# Reshaping a minibinder's interface with a PadR family regulator

The target is a PadR family transcriptional regulator, and the binder is a helical miniprotein of 71 residues.

Target sequence: MAKPADLLQGTLDMLILKAVSLGPLHGYGVLLRIQQISRKRLEIQQGSLYPALYRLEHQGLIESEWGESENKRRARFYRLTAAGRRQLQQETRNWNRMADIIAGILETRPDET

Starting design: MSPVERFLAEVKELYKQAEKQAKDLGLDEKPEIKRRLERVKELLDAGPDTEAAVRDIYFQVIFIFDLLASQ

The binder rests mainly on its third helix. There, Arg55, Phe59, Ile62 and Phe63 cover a largely aromatic surface formed by target Tyr28, Gln46, Tyr50, Pro51, Tyr54 and Trp66, while binder Asp66 hydrogen-bonds to target Gly27 and Tyr50. The first helix adds contacts with target strand residues Trp66, Arg73 and Arg74.

All structures and outcomes here are computed predictions, and none comes from an experiment. Each step is compared with the parent sequence, meaning the best design up to that point.

## Step 1: D66T

Binder Asp66 lies against target His26 and Tyr28 and hydrogen-bonds to Tyr50 and the Gly27 backbone. With threonine here, the design ranks far worse, so the parent sequence stays. The variant has no reliable modelled pose, but a shorter, neutral side chain probably cannot reproduce the carboxylate's hydrogen bonds.

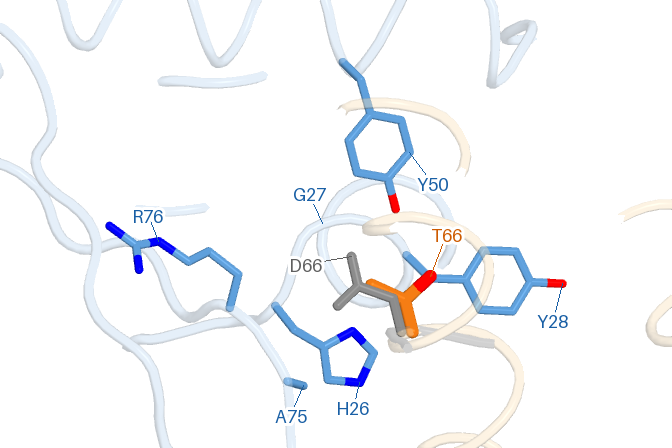
D66T overlaid on the parent pose, with the old side chain gray, the new one orange, and target residues including His26, Gly27, Tyr28 and Tyr50 blue. Each close-up shows one of several predicted models, with close polar atoms joined by dashes; only those that persist from model to model count as bonds in the text.

## Step 2: L14K and F65D

Binder Leu14, in helix 1, and Phe65, in helix 3, both touch target Trp66, and Phe65 also meets target Arg74. The pair of substitutions is predicted to be highly damaging and is dropped. Neither new residue holds a steady target contact, and binder Gln17 loses its hydrogen bond to Arg74. Charged groups are probably poor cover for the tryptophan ring.

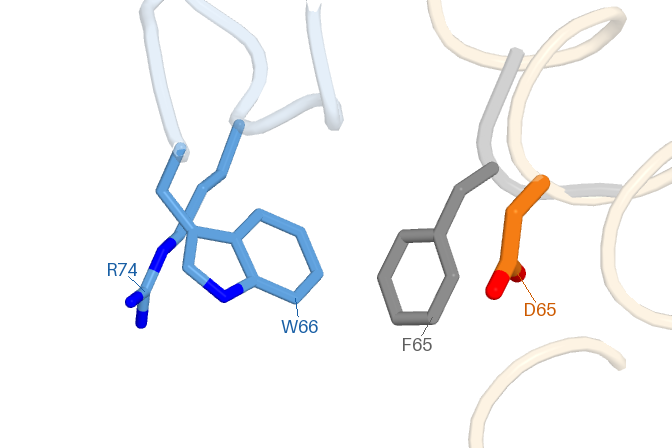
F65D beside target Trp66 and Arg74.

## Step 3: F59W and D66I

Binder Phe59 rests on target Tyr50, Pro51 and Tyr54, while binder Asp66 bonds to target Gly27 and Tyr50. This variant is expected to be a much weaker binder and is set aside. Its placement is uncertain. Isoleucine's side chain cannot hydrogen-bond, a plausible cause, although the tryptophan's effect cannot be separated out.

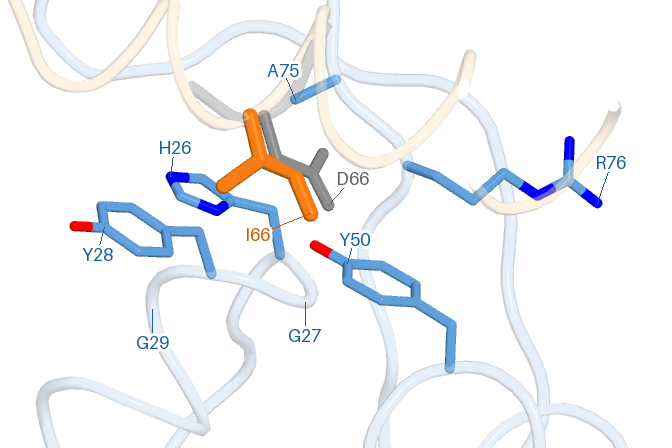
D66I overlaid on the parent pose near target His26, Gly27, Tyr28 and Tyr50.

## Step 4: F59N and Q71A

Binder Phe59 spans target Tyr50, Pro51 and Tyr54, and the binder's last residue, Gln71, makes a backbone hydrogen bond to target Asn71. The substitutions are predicted to destabilize the complex greatly and are not kept. The binder shifts, its Asn59 only grazes Tyr54, and its Ala71 backbone bonds to target Arg73. Losing the broad phenyl ring is the likelier cause.

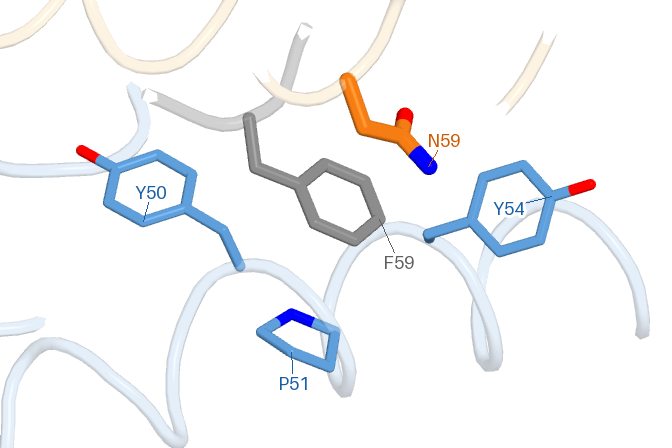
F59N with target Tyr50, Pro51 and Tyr54.

## Step 5: I62Y and F65Y

Binder Ile62 sits against target Tyr50 and Trp66, and binder Phe65 against target Trp66 and Arg74. The double tyrosine variant ranks worse, leaving the parent sequence in place. Both positions keep their partners, and Tyr62 also reaches target Arg76, so the contacts do not explain the decline.

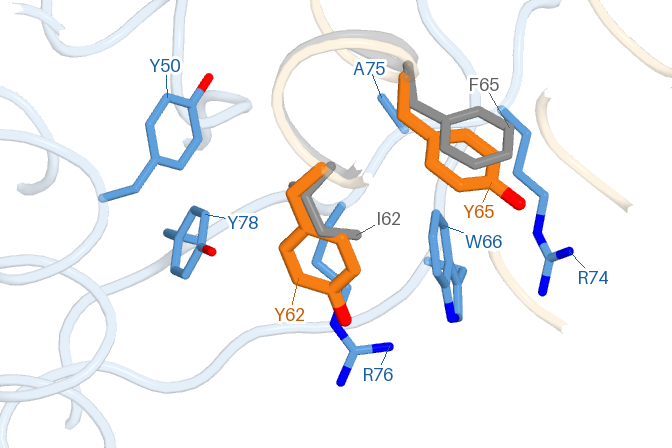
I62Y and F65Y among target Tyr50, Trp66, Arg74 and Arg76.

## Step 6: S2T and L25A

Binder Ser2, in the opening loop, has no steady target contact, while Leu25 in helix 1 leans on target Arg73. Together the substitutions are predicted to be advantageous, and both enter the parent sequence. Thr2 stays uninvolved and Ala25 hardly reaches Arg73, but binder Gln21 now settles against that arginine. The smaller side chain may make room for this, though neither substitution is tested alone.

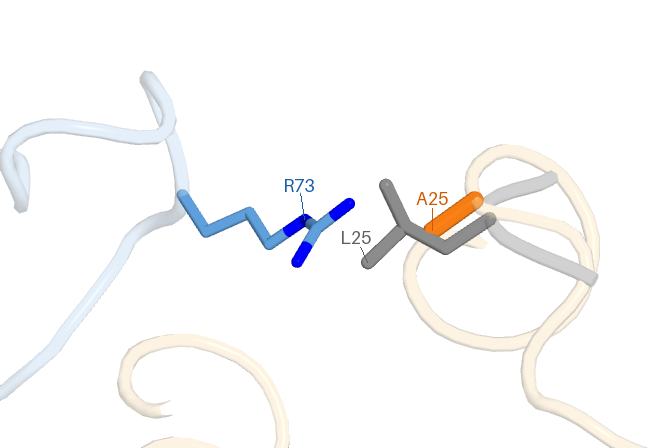
L25A next to target Arg73.

## Step 7: L68F

Binder Leu68, late in helix 3, hydrogen-bonds through its backbone to target Arg73. Phenylalanine is predicted to be tolerated, ranking about the same, and is not adopted. The backbone bond survives and the ring lies against Arg73, but binder Gln21 loses its packing there. One contact seems to be traded for another.

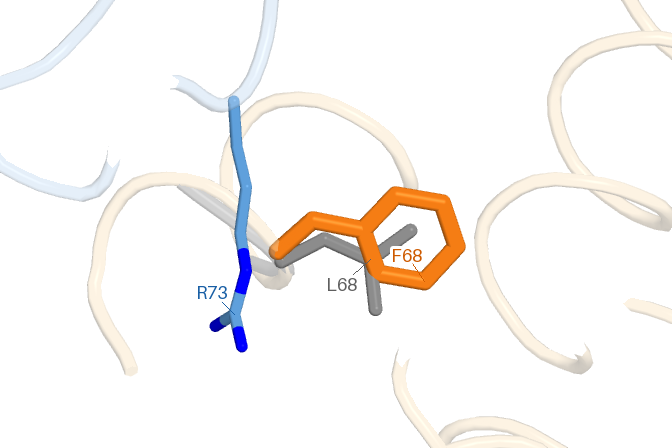
L68F next to target Arg73.

## Step 8: F63W and L68Y

Binder Phe63 fits among target Tyr28, Gln46 and Tyr50, and binder Leu68 bonds to target Arg73 through its backbone. The result ranks far worse and is discarded. Both positions keep their contacts, with Trp63 adding target Leu31 and Tyr68 resting on Arg73. The contacts offer no clear explanation, though tryptophan may be too bulky for this site.

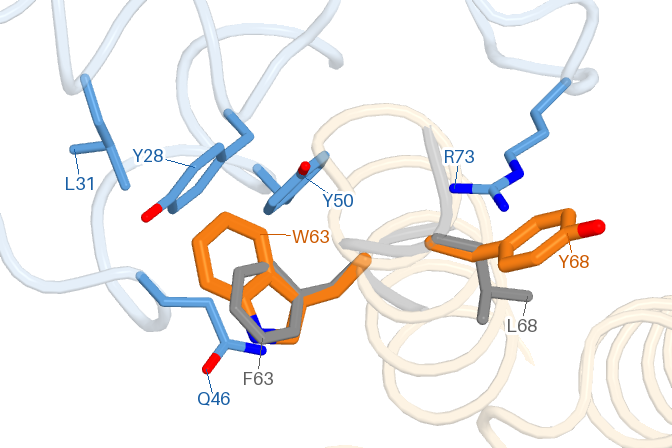
F63W and L68Y with target Tyr28, Leu31, Gln46, Tyr50 and Arg73.

## Step 9: Q21R and F59M

Binder Gln21 touches target Arg73 and bonds to the Arg74 backbone, while binder Phe59 covers target Tyr50, Pro51 and Tyr54. A much weaker binder is expected, so neither substitution is kept. Arg21 merely brushes Arg73 and lacks the hydrogen bond, and Met59 misses Pro51. Either loss could be responsible.

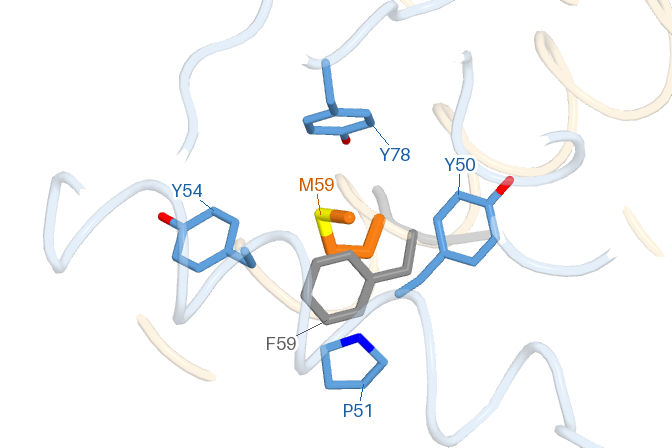
F59M with target Tyr50, Pro51, Tyr54 and Tyr78.

## Step 10: L14V

Binder Leu14 reaches from helix 1 to target Trp66. Valine is predicted to be severely damaging, and leucine stays. Val14 still touches Trp66, so no lost partner accounts for the result. Being shorter and branched nearer the backbone, valine may fill the space less well or suit the helix less.

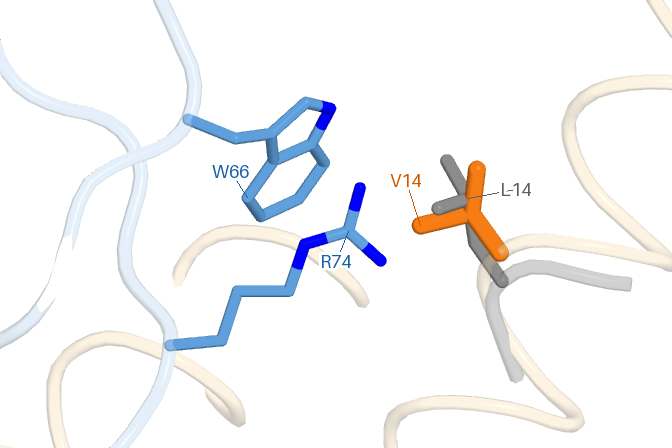
L14V beside target Trp66 and Arg74.

## Step 11: R36H and S70L

Binder Arg36, in helix 2, skims target Gln46, and binder Ser70, at the end of helix 3, touches target Tyr28. These substitutions are predicted to stabilize the complex, and both are carried forward. His36 has no steady target contact, whereas Leu70 spreads over target His26, Tyr28 and Leu32 as binder Leu67 loses touch with Tyr28. Wider nonpolar coverage is a plausible source of the pair's gain.

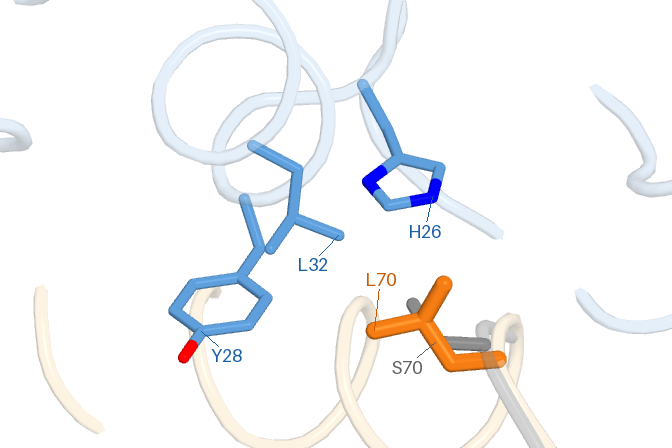
S70L with target His26, Tyr28 and Leu32.

## Step 12: L14E and I62K

Binder Leu14 and Ile62 share target Trp66, and Ile62 also meets target Tyr50. The charged pair ranks worse and is left behind. Glu14 keeps Trp66 and forms a salt bridge with target Arg74, while Lys62 turns to target Arg76 and hydrogen-bonds to Tyr78. These polar interactions apparently fail to repay the lost hydrophobic packing.

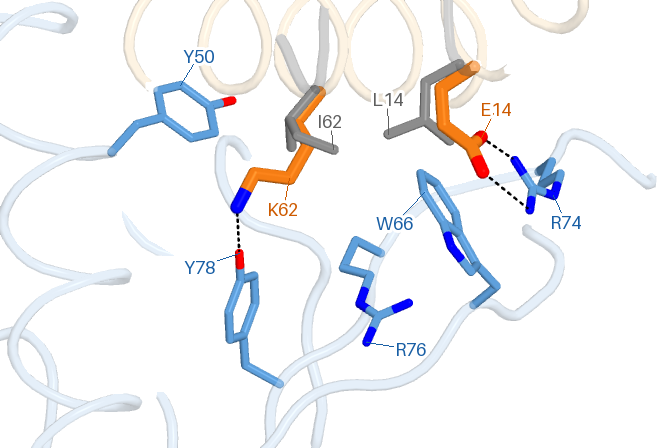
L14E and I62K among target Tyr50, Trp66, Arg74, Arg76 and Tyr78.

## Step 13: F59L and D66Y

Binder Phe59 covers the patch around target Pro51, and binder Asp66 bonds to target Tyr50 and the backbones of Gly27 and Tyr28. Replacing both is predicted to destabilize the complex severely, and the parent sequence stands. No dependable pose emerges. Tyrosine is probably too large for the aspartate's polar niche, and leucine may add to the cost.

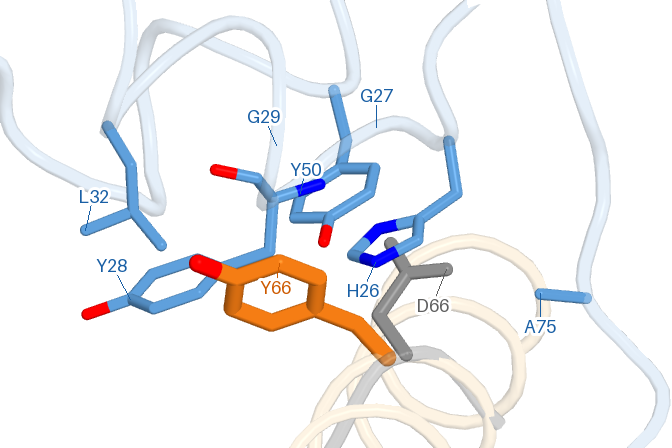
D66Y overlaid on the parent pose near target His26, Gly27, Tyr28 and Tyr50.

## Step 14: F59P and I62M

Binder Phe59 lies over target Tyr50, Pro51 and Tyr54, and binder Ile62 over target Tyr50 and Trp66. The variant ranks far worse and is dropped. Pro59 no longer reaches Tyr54, which binder Phe7 now touches, while Met62 keeps both partners and adds target Arg76. Proline offers less surface and may also distort helix 3.

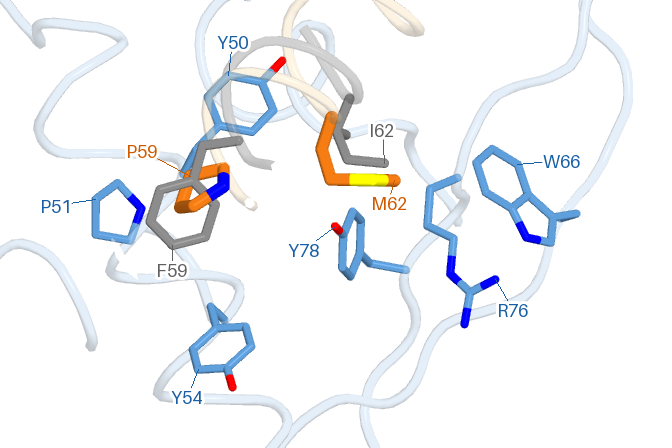
F59P and I62M with target Tyr50, Pro51, Tyr54, Trp66 and Arg76.

## Step 15: E29K and L70S

Binder Glu29 occupies a loop with no steady target contact, while Leu70 covers target His26, Tyr28 and Leu32. This design is expected to be a weaker binder and is not retained. Lys29 finds no partner either, and Ser70 touches only Tyr28. Because binder His36 remains, the result supports a role for leucine in step 11, although E29K could contribute here.

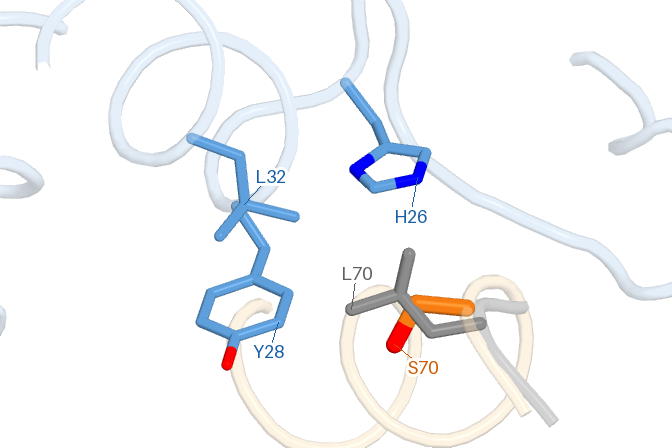
L70S with target His26, Tyr28 and Leu32.

## Step 16: F63P and L70I

Binder Phe63 contacts target Tyr28, Gln46 and Tyr50, and binder Leu70 contacts target His26, Tyr28 and Leu32. The combination is predicted to be damaging, so the parent sequence is unchanged. Pro63 keeps only Tyr50, Ile70 keeps only Tyr28, and binder Gln21 loses target Arg74. Reduced packing and a proline within the helix probably outweigh new hydrogen bonds elsewhere.

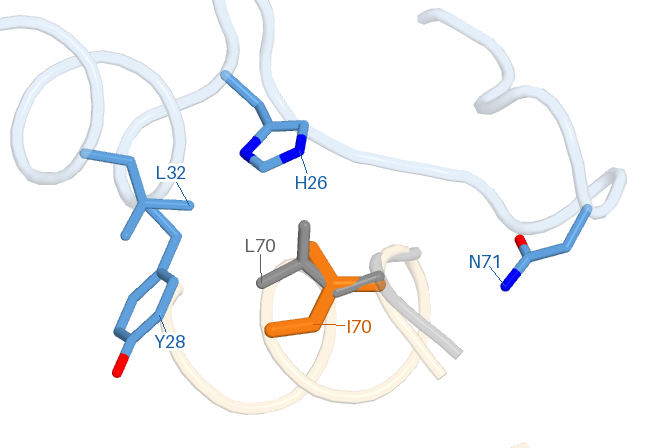
L70I near target His26, Tyr28, Leu32 and Asn71.

## Step 17: F63N

Here binder Phe63, which nestles among target Tyr28, Gln46 and Tyr50, changes alone. Asparagine ranks far worse and is rejected. It hydrogen-bonds to Gln46 and Tyr50 and still lies against Tyr50, but loses Tyr28. The site appears to value a well-fitting ring above extra hydrogen bonds.

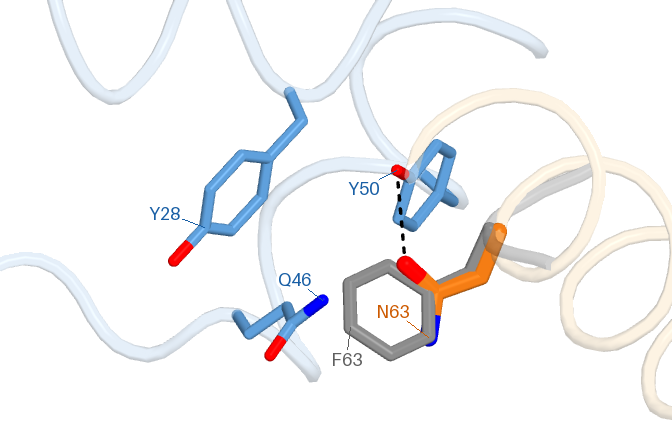
F63N with target Tyr28, Gln46 and Tyr50.

## Step 18: I62L

Binder Ile62 bridges target Tyr50 and Trp66. The leucine variant is expected to be a stronger binder and becomes the parent sequence. Leu62 has the same partners, and binder Asp66 gains a hydrogen bond to target His26. Moving the branch away from the backbone may favor the helix and let it seat more closely.

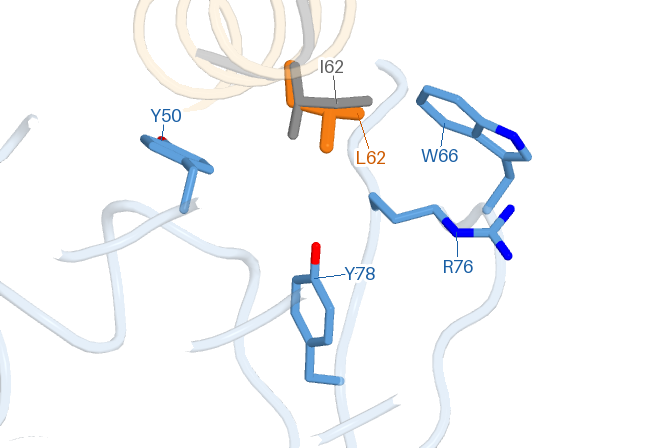
I62L among target Tyr50, Trp66, Arg76 and Tyr78.

## Step 19: D66G and L68Y

Binder Asp66 now bonds to target His26, Tyr50 and the Gly27 and Tyr28 backbones, while binder Leu68 makes its backbone bond to target Arg73. The substitutions are predicted to be highly damaging and are not kept. Gly66 scarcely meets His26 and Tyr28, and Tyr68 rests on Arg73 without the backbone bond. Losing the aspartate's network is the likeliest cause, consistent with step 1.

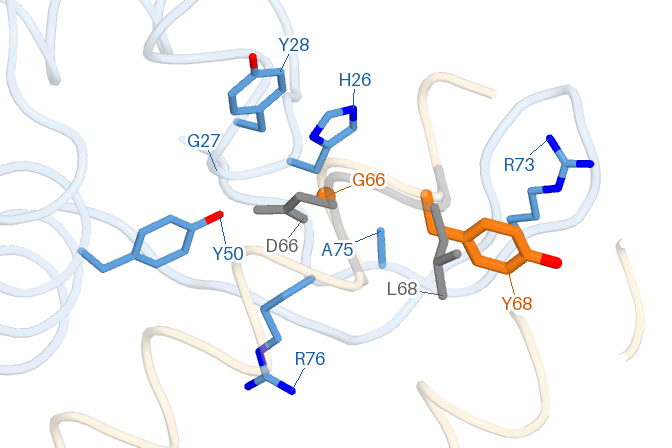
D66G and L68Y with target His26, Gly27, Tyr28, Tyr50 and Arg73.

## The final design

The best design comes from step 18 and carries S2T, L25A, R36H, I62L and S70L. It ranks far better than the start, and its interface is predicted with confidence.

Final sequence: MTPVERFLAEVKELYKQAEKQAKDAGLDEKPEIKRHLERVKELLDAGPDTEAAVRDIYFQVLFIFDLLALQ

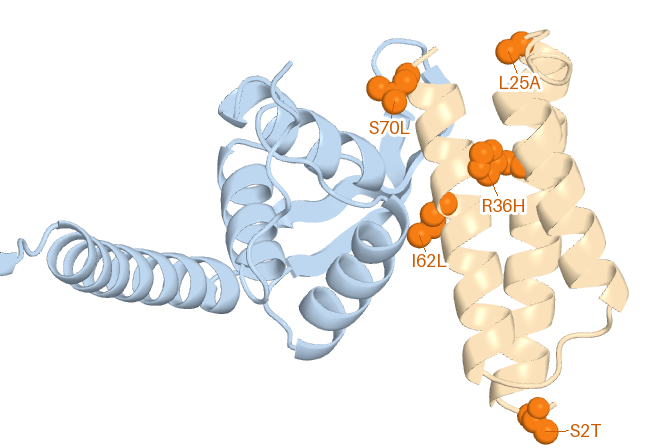
The whole final complex, with the target pale blue, the binder pale orange and the side chains that differ from the start as orange spheres.

## What this target wants from a binder

The predictions favor a helix with a polar anchor amid closely fitted hydrophobic side chains. The anchor is binder Asp66, which bonds to target His26, Tyr50 and the Gly27 and Tyr28 backbones. Phenylalanine is favored at binder position 59, over target Tyr50, Pro51 and Tyr54, and at position 63, among target Tyr28, Gln46 and Tyr50, although position 59 is only ever changed alongside another.

Around target Trp66, the predictions favor binder Leu14, Leu62 and Phe65. Leucine also appears to suit binder position 70, facing target His26, Tyr28 and Leu32. At the edge, a small residue at binder position 25 may help binder Gln21 engage target Arg73 and Arg74.

The predictions argue against replacing the aspartate, putting polar or charged groups at the hydrophobic positions, enlarging the phenylalanines, or placing proline in helix 3. Shape matters even among similar residues, since leucine outranks valine at position 14 and isoleucine at 62. Added contacts alone are a poor guide, as several variants gain a partner, hydrogen bond or salt bridge and still rank worse.